The target is tagatose 6-phosphate kinase from Streptosporangiaceae.

Target sequence: MILTVTLNAALDVTYQVPDADWDGVNRVSAVHRRAGGKGVNVARVLAALGREVVVAGLAGGPTGQAIRADLDAAGLPSALTPIGGDSRTTLVVHSGTTALFNEPGPEVTPAELDRFLADFLELAKRAEVVVVSGSLPRGVPSDFYATLADLSEVPTIVDADGEPLRHAPKGRPTIVKPNKDELARAFPEGGAQALIARGAGSVVVSMGEDGLHAITPEGTFRARMPYRVEGNPTGAGDALVAGLALGLADGSPWPERLRRAAALGAAAVAAPVAGEFDRDVFDAIHPQIVIA

Starting minibinder: SDDDDWSDDDKRRIQALLRQMARAMLAEARRHARRGLRSAEQFARLYRYLLDRLNAGPMTADDLREIGKMLVKFNAEFQADVRRAAA

Folding the sequences together gives this model.
């Protein structure tokens, strides 16, 4: 089983508003709601690939109930530790262009986080791979992903930004996966080598259409994309992380691991929503990715 | 719950007791890890984390309850692993 962690889980709400009047009243033509967060999206991709997954994390209040209900309806096994605060909503407005509004998330108490840690350790006993990804809600220490990685007995991937990314290496995660901008902000000097020097086992830098750059104990690898895929880049990084998790679980060599991760990232761009990927695009691009 | 009525003195006494327990459990786990019990390494890292939490400052009754539950639960699992390794 692959265990994904989403501490700042969201109810993703999408409004279809063909021609939004930002100063006026709008009649929304369609509303879509689904459970969101990076670890949820990773789990959706893994489930679509036939992997057994469990979504761990935090959920509370009426929004948390809606998140649980959607995960159940989607057939995604979940173990969300209850919290007192209401889970966040993410609002997307489609009106020719896309506007995204991210709520900060609930306040989490130290006792609630310790309860989550106990739940995580029980779930991790059955996991082949752990994926921790996404923003941290308020009250969670910025080094908590490092704590989870340190306490994990299985390969662990950290996909974080800002202070959580700066701290992640001290937990000795198997893979840290920043994008180019996240890496530049967190480690303006030293880049990916700074992550390695501080304790990361490997670093995979995602660079969009420029592909992937991996620094590993087996050497340095680059995945070069054969062409640009047009579409929605939302969730491409999560599909890439799902590919890395799959490769850790099946023990694939780094070249194959990166090829699949890059191909899943590209196939996700062709899909309309995060957590999905276009299988025909995957099949077409996968054999054309050059590993150097 | 009845834990919500703890005095500051009661919380300090309970925190000191849990700190003593975590120290003892950490030392025992490290000893078994040096003797080759691999699961003892994870228990030692967990007890180190909990001891650091207990040393960081005053805690609420809810904090102390959750840490106490974790110490009891994971010590029982650790002792079971020690017994299995001895068989």
């Amino acid at each position: 089983m692959i265990l994904t962690v989403t501490l700042n889980a969201a109810l993703d709400v999408t409004y279809q508003v063909p021609d939004a009047d930002w100063d006026g009243v709008n009649r929304v033509s369609a509303v879509h709601r689904r459970a969101g967060g990076k670890g949820v999206n990773v789990a959706r991709v893994l489930a679509a690939l036939g992997r057994e997954v469990v979504v761990a994390g935090l959920a509370g209040g009426p929004t948390g109930q809606a998140i649980r209900a959607d995960l159940d309806a989607a057939g995604l096994p979940s173990a969300l530790t209850p919290i007192g605060g209401d889970s966040r909503t993410t609002l997307v407005v489609h009106s020719g262009t896309t506007a995204l509004f991210n709520e900060p998330g609930p306040e989490v108490t130290p006792a609630e986080l310790d309860r989550f840690l106990a739940d995580f350790l029980e779930l991790a006993k059955r996991a082949e791979v752990v994926v921790v990804s996404g923003s941290l809600p308020r009250g969670v220490p910025s080094d908590f992903y490092a704590t989870l990685a340190d306490l994990s007995e299985v390969p662990t991937i950290v996909d974080a930004d800002g202070e959580p990314l700066r701290h992640a290496p001290k937990g000795r995660p198997t893979i840290v996966k920043p994008n180019k901008d996240e890496l530049a902000r967190a480690f303006p000097e030293g880049g990916a080598q700074a992550l390695i020097a501080r304790g990361a086992g490997s670093v995979v830098v995602s660079m969009g259409e420029d592909g992937l750059h991996a620094i590993t104990p087996e050497g340095t690898f680059r995945a070069r994309m054969p062409y640009r895929v047009e579409g929605n880049p939302t969730g491409a990084g999560d599909a890439l992380v799902a590919g890395l998790a799959l490769g850790l679980a099946d023990g694939s060599p780094w070249p194959e691991r990166l090829r699949r991760a890059a191909a899943l990232g590209a196939a996700a761009v062709a899909a309309p929503v995060a957590g999905e990927f276009d299988r025909d695009v995957f099949d077409a691009i996968h054999p054309q990715i050059v590993i150097a | 719950s009845d834990d919500d009525d703890w005095s500051d003195d009661d919380k300090r006494r309970i925190q000191a007791l849990l700190r003593q327990m975590a120290r003892a459990m950490l030392a025992e786990a490290r000893r078994h890890a040096r003797r080759g019990l691999r699961s003892a390494e994870q228990f030692a890292r967990l007890y180190r984390y909990l001891l650091d939490r207990l040393n960081a400052g005053p805690m609420t009754a809810d904090d102390l309850r959750e840490i106490g539950k974790m110490l009891v639960k994971f010590n029982a699992e650790f002792q079971a692993d020690v017994r299995r390794a001895a068989a």

All structures and outcomes here are computed predictions, untested by experiment.

Would mutating the binder's aspartate 62 to serine and glutamate 66 to aspartate weaken binding or strengthen it? Weaken it greatly, the prediction says. In the starting design's third helix, Asp62 only grazes target Ala111, while Glu66 lies against target Ala111, Asp114 and Arg115 and forms a salt bridge with the arginine. The variant cannot be placed reliably, so the starting sequence remains the working design.

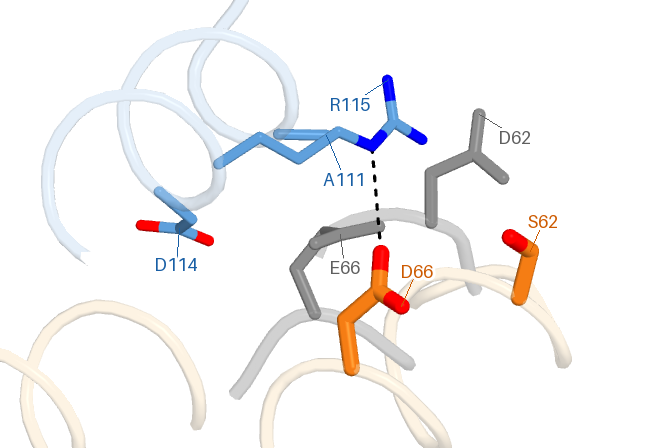
Glutamate 66 to aspartate and aspartate 62 to serine, with old side chains gray, new ones orange, and target Ala111, Asp114 and Arg115 blue. Here and below, any dashes link polar atoms that lie close in one sampled model; some don't hold up in repeat predictions, and the text doesn't count them.

Is the variant with leucine 46 to alanine and glutamate 66 to alanine the better binder? No, it is predicted to be far worse. Leu46, in the binder's second helix, rests on the target's hydrophobic Leu121 and Leu151. Both mutations shorten interface side chains, but without a dependable pose neither can be singled out.

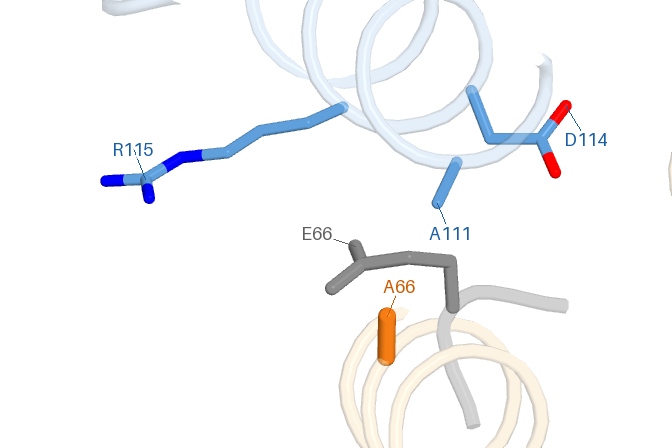
Glutamate 66 to alanine, beside target Ala111, Asp114 and Arg115.

Does mutating glutamine 42 to phenylalanine and phenylalanine 74 to tyrosine improve binding? Yes, an improvement is predicted. Position 42 trades a hydrogen bond to the backbone of target Leu151 for packing against Leu121 and Leu151, and still touches Glu153. Position 74 leaves target Ala118, stays on Leu121 and gains a hydrogen bond to Glu122. Covering the leucines and adding a hydroxyl may each help, and both mutations enter the working design.

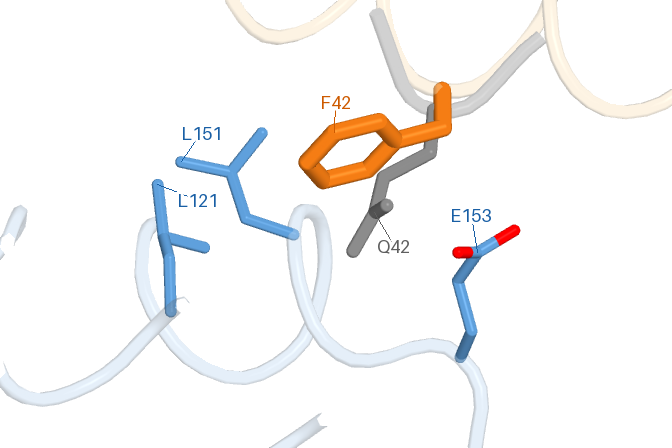
Glutamine 42 to phenylalanine, beside target Leu121, Leu151 and Glu153.

Would dropping the variant with arginine 45 to glutamine and glutamate 66 to arginine mean missing a better binder? No, predicted binding declines sharply. Gln45 still touches target Asp150 but lacks arginine's salt bridge and backbone hydrogen bond to it. Arg66 puts a positive charge beside target Arg115, probably turning attraction into repulsion.

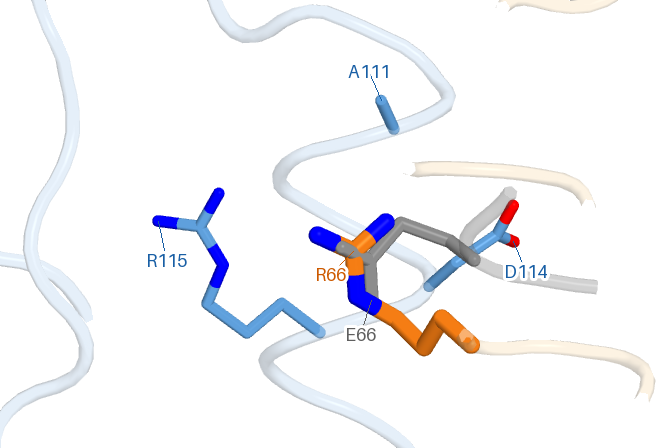
Glutamate 66 to arginine, near target Ala111, Asp114 and Arg115.

Would the arginine 53 to tryptophan variant outcompete the working design? No, it is expected to lose badly. Arg53, in the binder's second helix, forms a salt bridge with target Asp114. A bulky, neutral ring cannot replace that pairing, which may be why no convincing complex emerges.

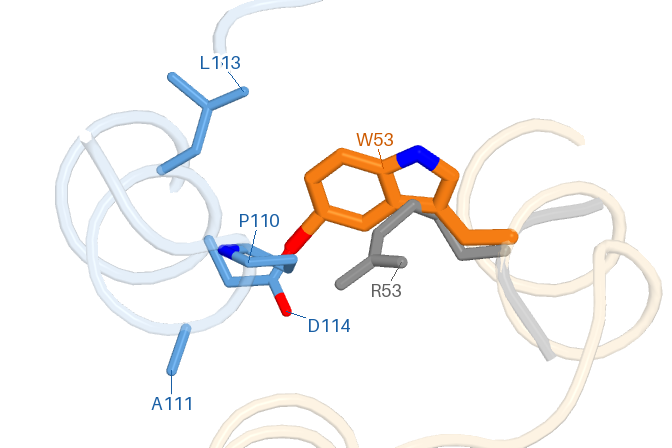
Arginine 53 to tryptophan, with target Pro110, Ala111, Leu113 and Asp114.

Would the leucine 54 to valine variant bind more weakly or more strongly? More strongly, by prediction. Neither side chain keeps a consistent contact with the target, although the neighboring binder Arg53 now also packs against target Asp114. The effect may be indirect, and the contacts do not fully explain it. Val54 joins the working design.

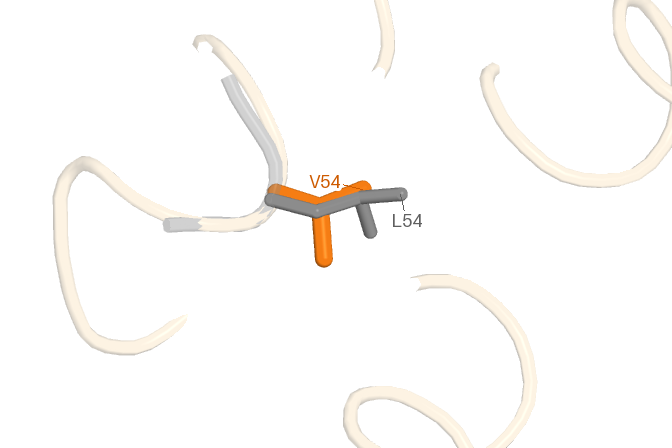
Leucine 54 to valine, with no target residue near enough to draw.

Is the variant with phenylalanine 42 to isoleucine and arginine 45 to lysine predicted to bind better? No, it is predicted to be worse. Lys45 preserves arginine's interactions with target Asp150, whereas Ile42 touches target Glu153 but loses Leu121 and Leu151. Reduced hydrophobic packing seems the likelier cause, though the mutations come together.

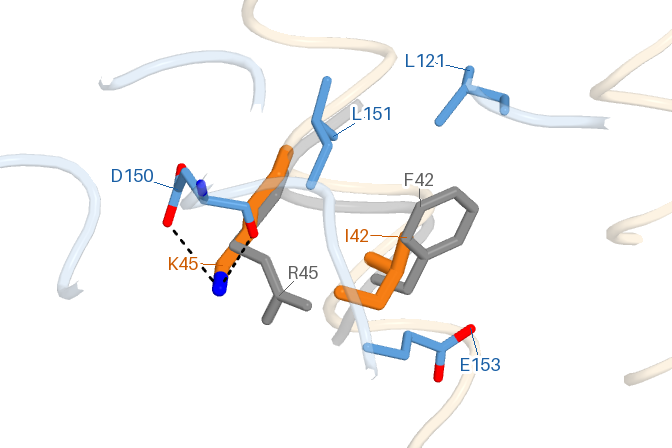
Arginine 45 to lysine and phenylalanine 42 to isoleucine, with target Leu121, Asp150, Leu151 and Glu153.

Does leucine 46 to alanine, on its own, represent an improvement? No, a large regression is predicted. Leucine reaches target Leu121 and Leu151, while alanine merely brushes Leu151. Binder Met70 also loses target Leu117, and binder Tyr74 loses target Leu121 and Glu122, suggesting that Leu46 helps seat the third helix too.

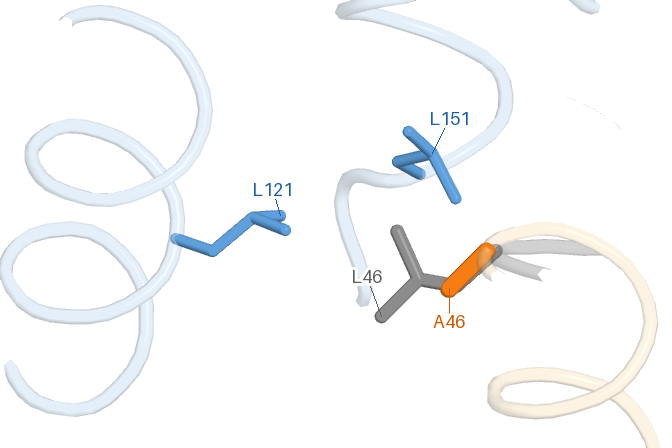
Leucine 46 to alanine, facing target Leu121 and Leu151.

Would skipping the variant with isoleucine 67 to asparagine and tyrosine 74 to arginine mean missing a better binder? No, modelled binding declines. Asn67 hydrogen-bonds to target Asp114, which isoleucine only grazes, but binder Tyr49 and Met70 lose their contacts with that aspartate. Arg74 stays on target Leu121 and forms a salt bridge with Glu122, yet sits near the target's positive Lys125. The new polar pairings apparently do not cover these costs.

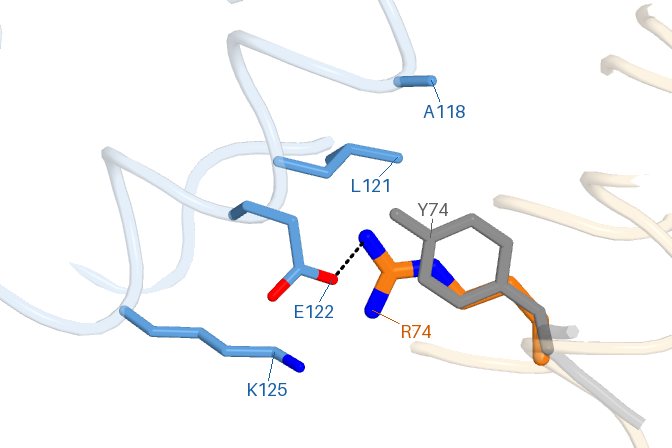
Tyrosine 74 to arginine, among target Ala118, Leu121, Glu122 and Lys125.

Would the variant with arginine 45 to isoleucine and aspartate 63 to phenylalanine outcompete the working design? No, it is predicted to fall far behind. Ile45 lies against target Asp150 and Leu151, and Phe63 against target Pro110 and Ala111. However, the salt bridge to Asp150 disappears, as do hydrogen bonds to the backbones of Asp150 and Ala111. Added packing seems a poor substitute for these polar links.

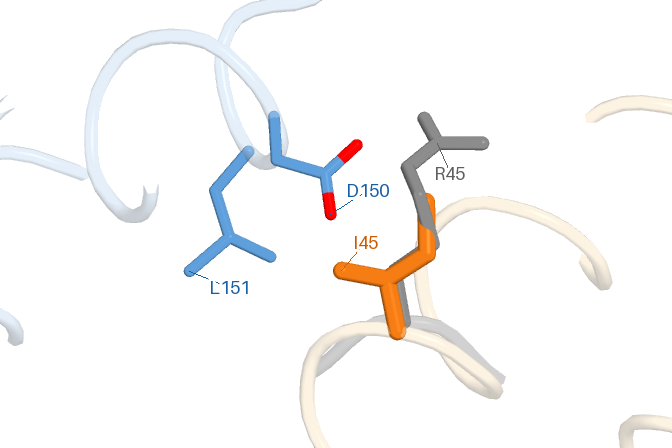
Arginine 45 to isoleucine, beside target Asp150 and Leu151.

Would the tyrosine 49 to serine variant be a weaker binder or a stronger one? Much weaker, the computation suggests. In the working design, Tyr49 reaches from the second helix to rest on target Leu117 and Thr147 and hydrogen-bond to Asp114. Serine keeps a hydroxyl but is probably too short for either job, and the variant finds no reliable placement.

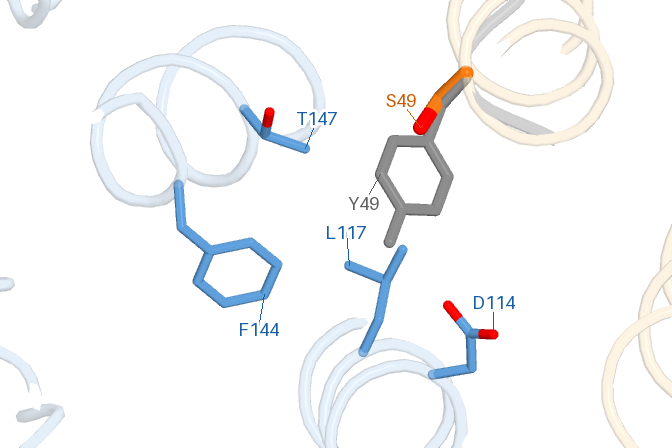
Tyrosine 49 to serine, overlaid on the working design's pose, with target Asp114, Leu117, Phe144 and Thr147.

Is the variant with aspartate 62 to valine and isoleucine 67 to asparagine the better binder? No, it is predicted to be far worse. Position 62 grazes target Ala111 either way, and position 67 loses only a faint touch on target Asp114, with no hydrogen bond from asparagine this time. Such small contact changes do not explain the drop.

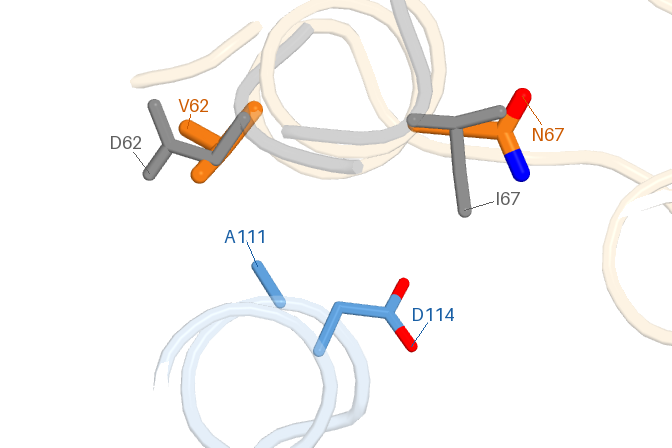
Aspartate 62 to valine and isoleucine 67 to asparagine, near target Ala111 and Asp114.

Does mutating arginine 45 to phenylalanine and tyrosine 74 to lysine improve binding? No, the prediction is a steep regression, with no trustworthy pose. Phenylalanine cannot reproduce arginine's polar links to target Asp150, and lysine lacks the ring and hydroxyl that meet target Leu121 and Glu122. Either loss could contribute.

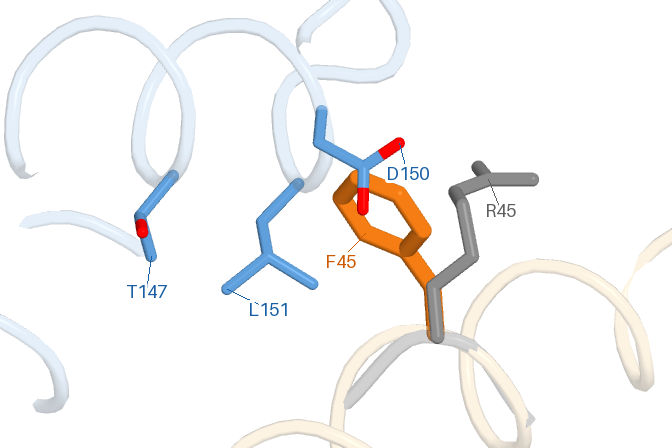
Arginine 45 to phenylalanine, overlaid on the working design's pose, with target Thr147, Asp150 and Leu151.

Would discarding the variant with phenylalanine 42 to isoleucine and arginine 45 to glutamine mean missing a better binder? No, computed binding falls steeply. Ile42 loses target Leu121, and Gln45 keeps only packing against target Asp150. The earlier variant pairing Ile42 with Lys45 differs only at position 45 and suffers less, which suggests that positive charge matters there.

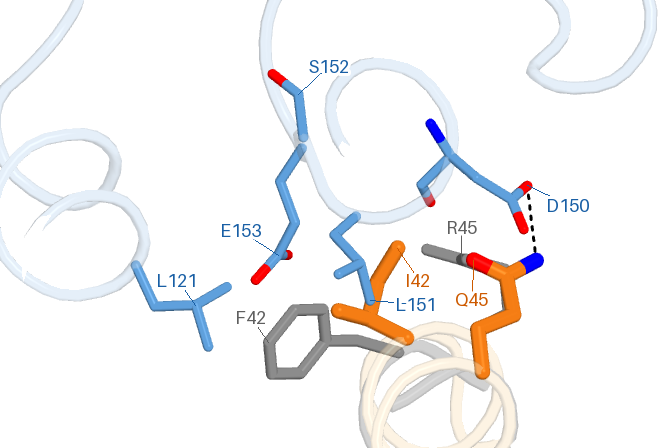
Phenylalanine 42 to isoleucine and arginine 45 to glutamine, with target Leu121, Asp150, Leu151 and Glu153.

Would the variant with phenylalanine 42 to tyrosine and glutamate 77 to alanine outcompete the working design? No, it is expected to lose by a wide margin. Tyr42 keeps target Leu151 and Glu153 but loses Leu121. Ala77 escapes the like charge of target Glu122 but gives up a salt bridge to Lys125, and binder Tyr74 loses its hydrogen bond to Glu122. The two mutations' effects cannot be separated.

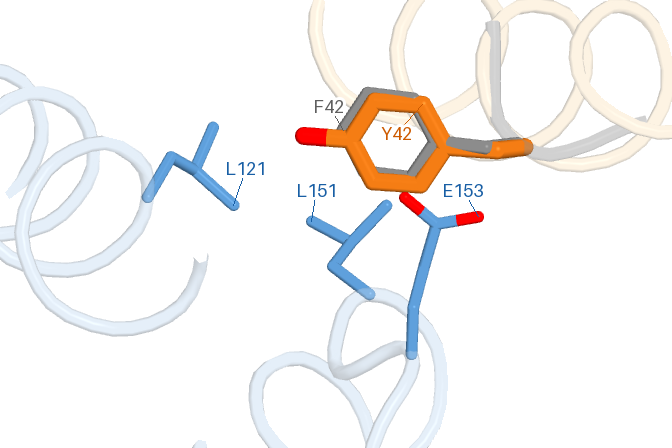
Phenylalanine 42 to tyrosine, beside target Leu121, Leu151 and Glu153.

Would mutating arginine 53 to glutamate and aspartate 62 to asparagine weaken binding or strengthen it? Weaken it greatly, by prediction, leaving the pose uncertain. Asp62 hardly meets target Ala111, whereas Arg53 packs and pairs with target Asp114. Setting one acid opposite another is a plausible cause, consistent with the loss when tryptophan removes the same positive charge.

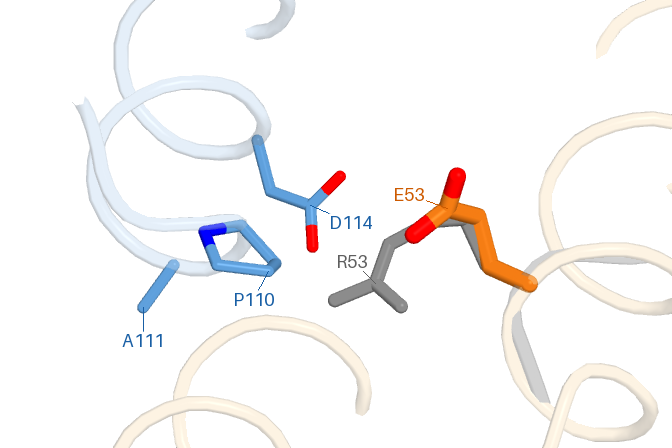
Arginine 53 to glutamate, overlaid on the working design's pose, with target Pro110, Ala111 and Asp114.

Is the variant with glutamate 66 to valine and asparagine 75 to glycine the better binder? Yes, it is predicted to be better. By now Glu66 touches target Ala111 and Arg115 without a salt bridge. Val66 lies against target Asp114 and Arg115, while binder Asp62 packs against Ala111 and pairs with Arg115. Position 75 has no lasting target contact before or after. The rearrangement may explain the gain, but neither mutation is tested alone, and both are kept.

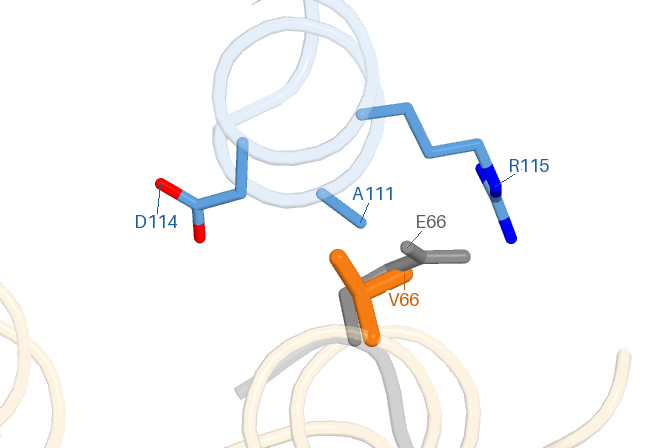
Glutamate 66 to valine, beside target Ala111, Asp114 and Arg115.

This variant is the best overall and is predicted to bind far better than the start. It carries glutamine 42 to phenylalanine, leucine 54 to valine, glutamate 66 to valine, phenylalanine 74 to tyrosine and asparagine 75 to glycine.

Final sequence: SDDDDWSDDDKRRIQALLRQMARAMLAEARRHARRGLRSAEFFARLYRYLLDRVNAGPMTADDLRVIGKMLVKYGAEFQADVRRAAA

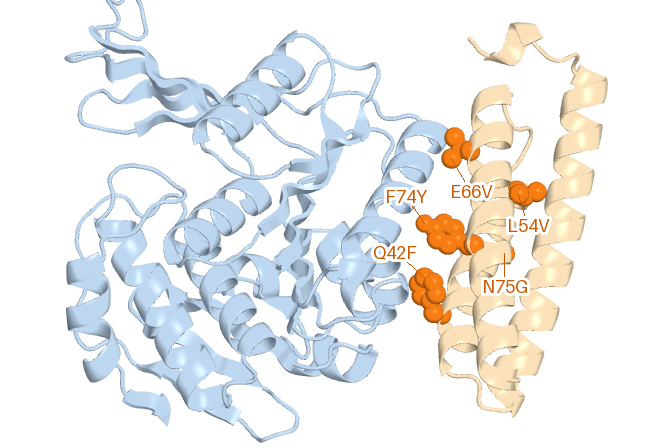
The final complex, with the target pale blue, the binder pale orange and side chains that differ from the start as orange spheres.

Against this target, the predictions favor large hydrophobic side chains at the center of the binder's second and third helices. Binder Phe42 and Leu46 cover target Leu121 and Leu151, while binder Tyr49 and Met70 cover target Leu117. Binder Tyr74 also rests on Leu121, and the two tyrosines add hydrogen bonds to target Asp114 and Glu122.

Around that center, the predictions favor complementary charges: positive at binder positions 45 and 53, facing target Asp150 and Asp114, and negative at 62 and 77, facing target Arg115 and Lys125. Binder Asp63 hydrogen-bonds to the backbone of target Ala111. Position 66 need not be acidic, since valine fares well there alongside Gly75, and Val54 is favored despite lacking a steady contact.

They disfavor shrinking binder Leu46 or Tyr49 and removing the positive charge at 45 or 53. On the less certain evidence of paired mutations, they also disfavor replacing binder Phe42, putting asparagine at 67, and adding positive side chains at 66 or 74, near target Arg115 and Lys125.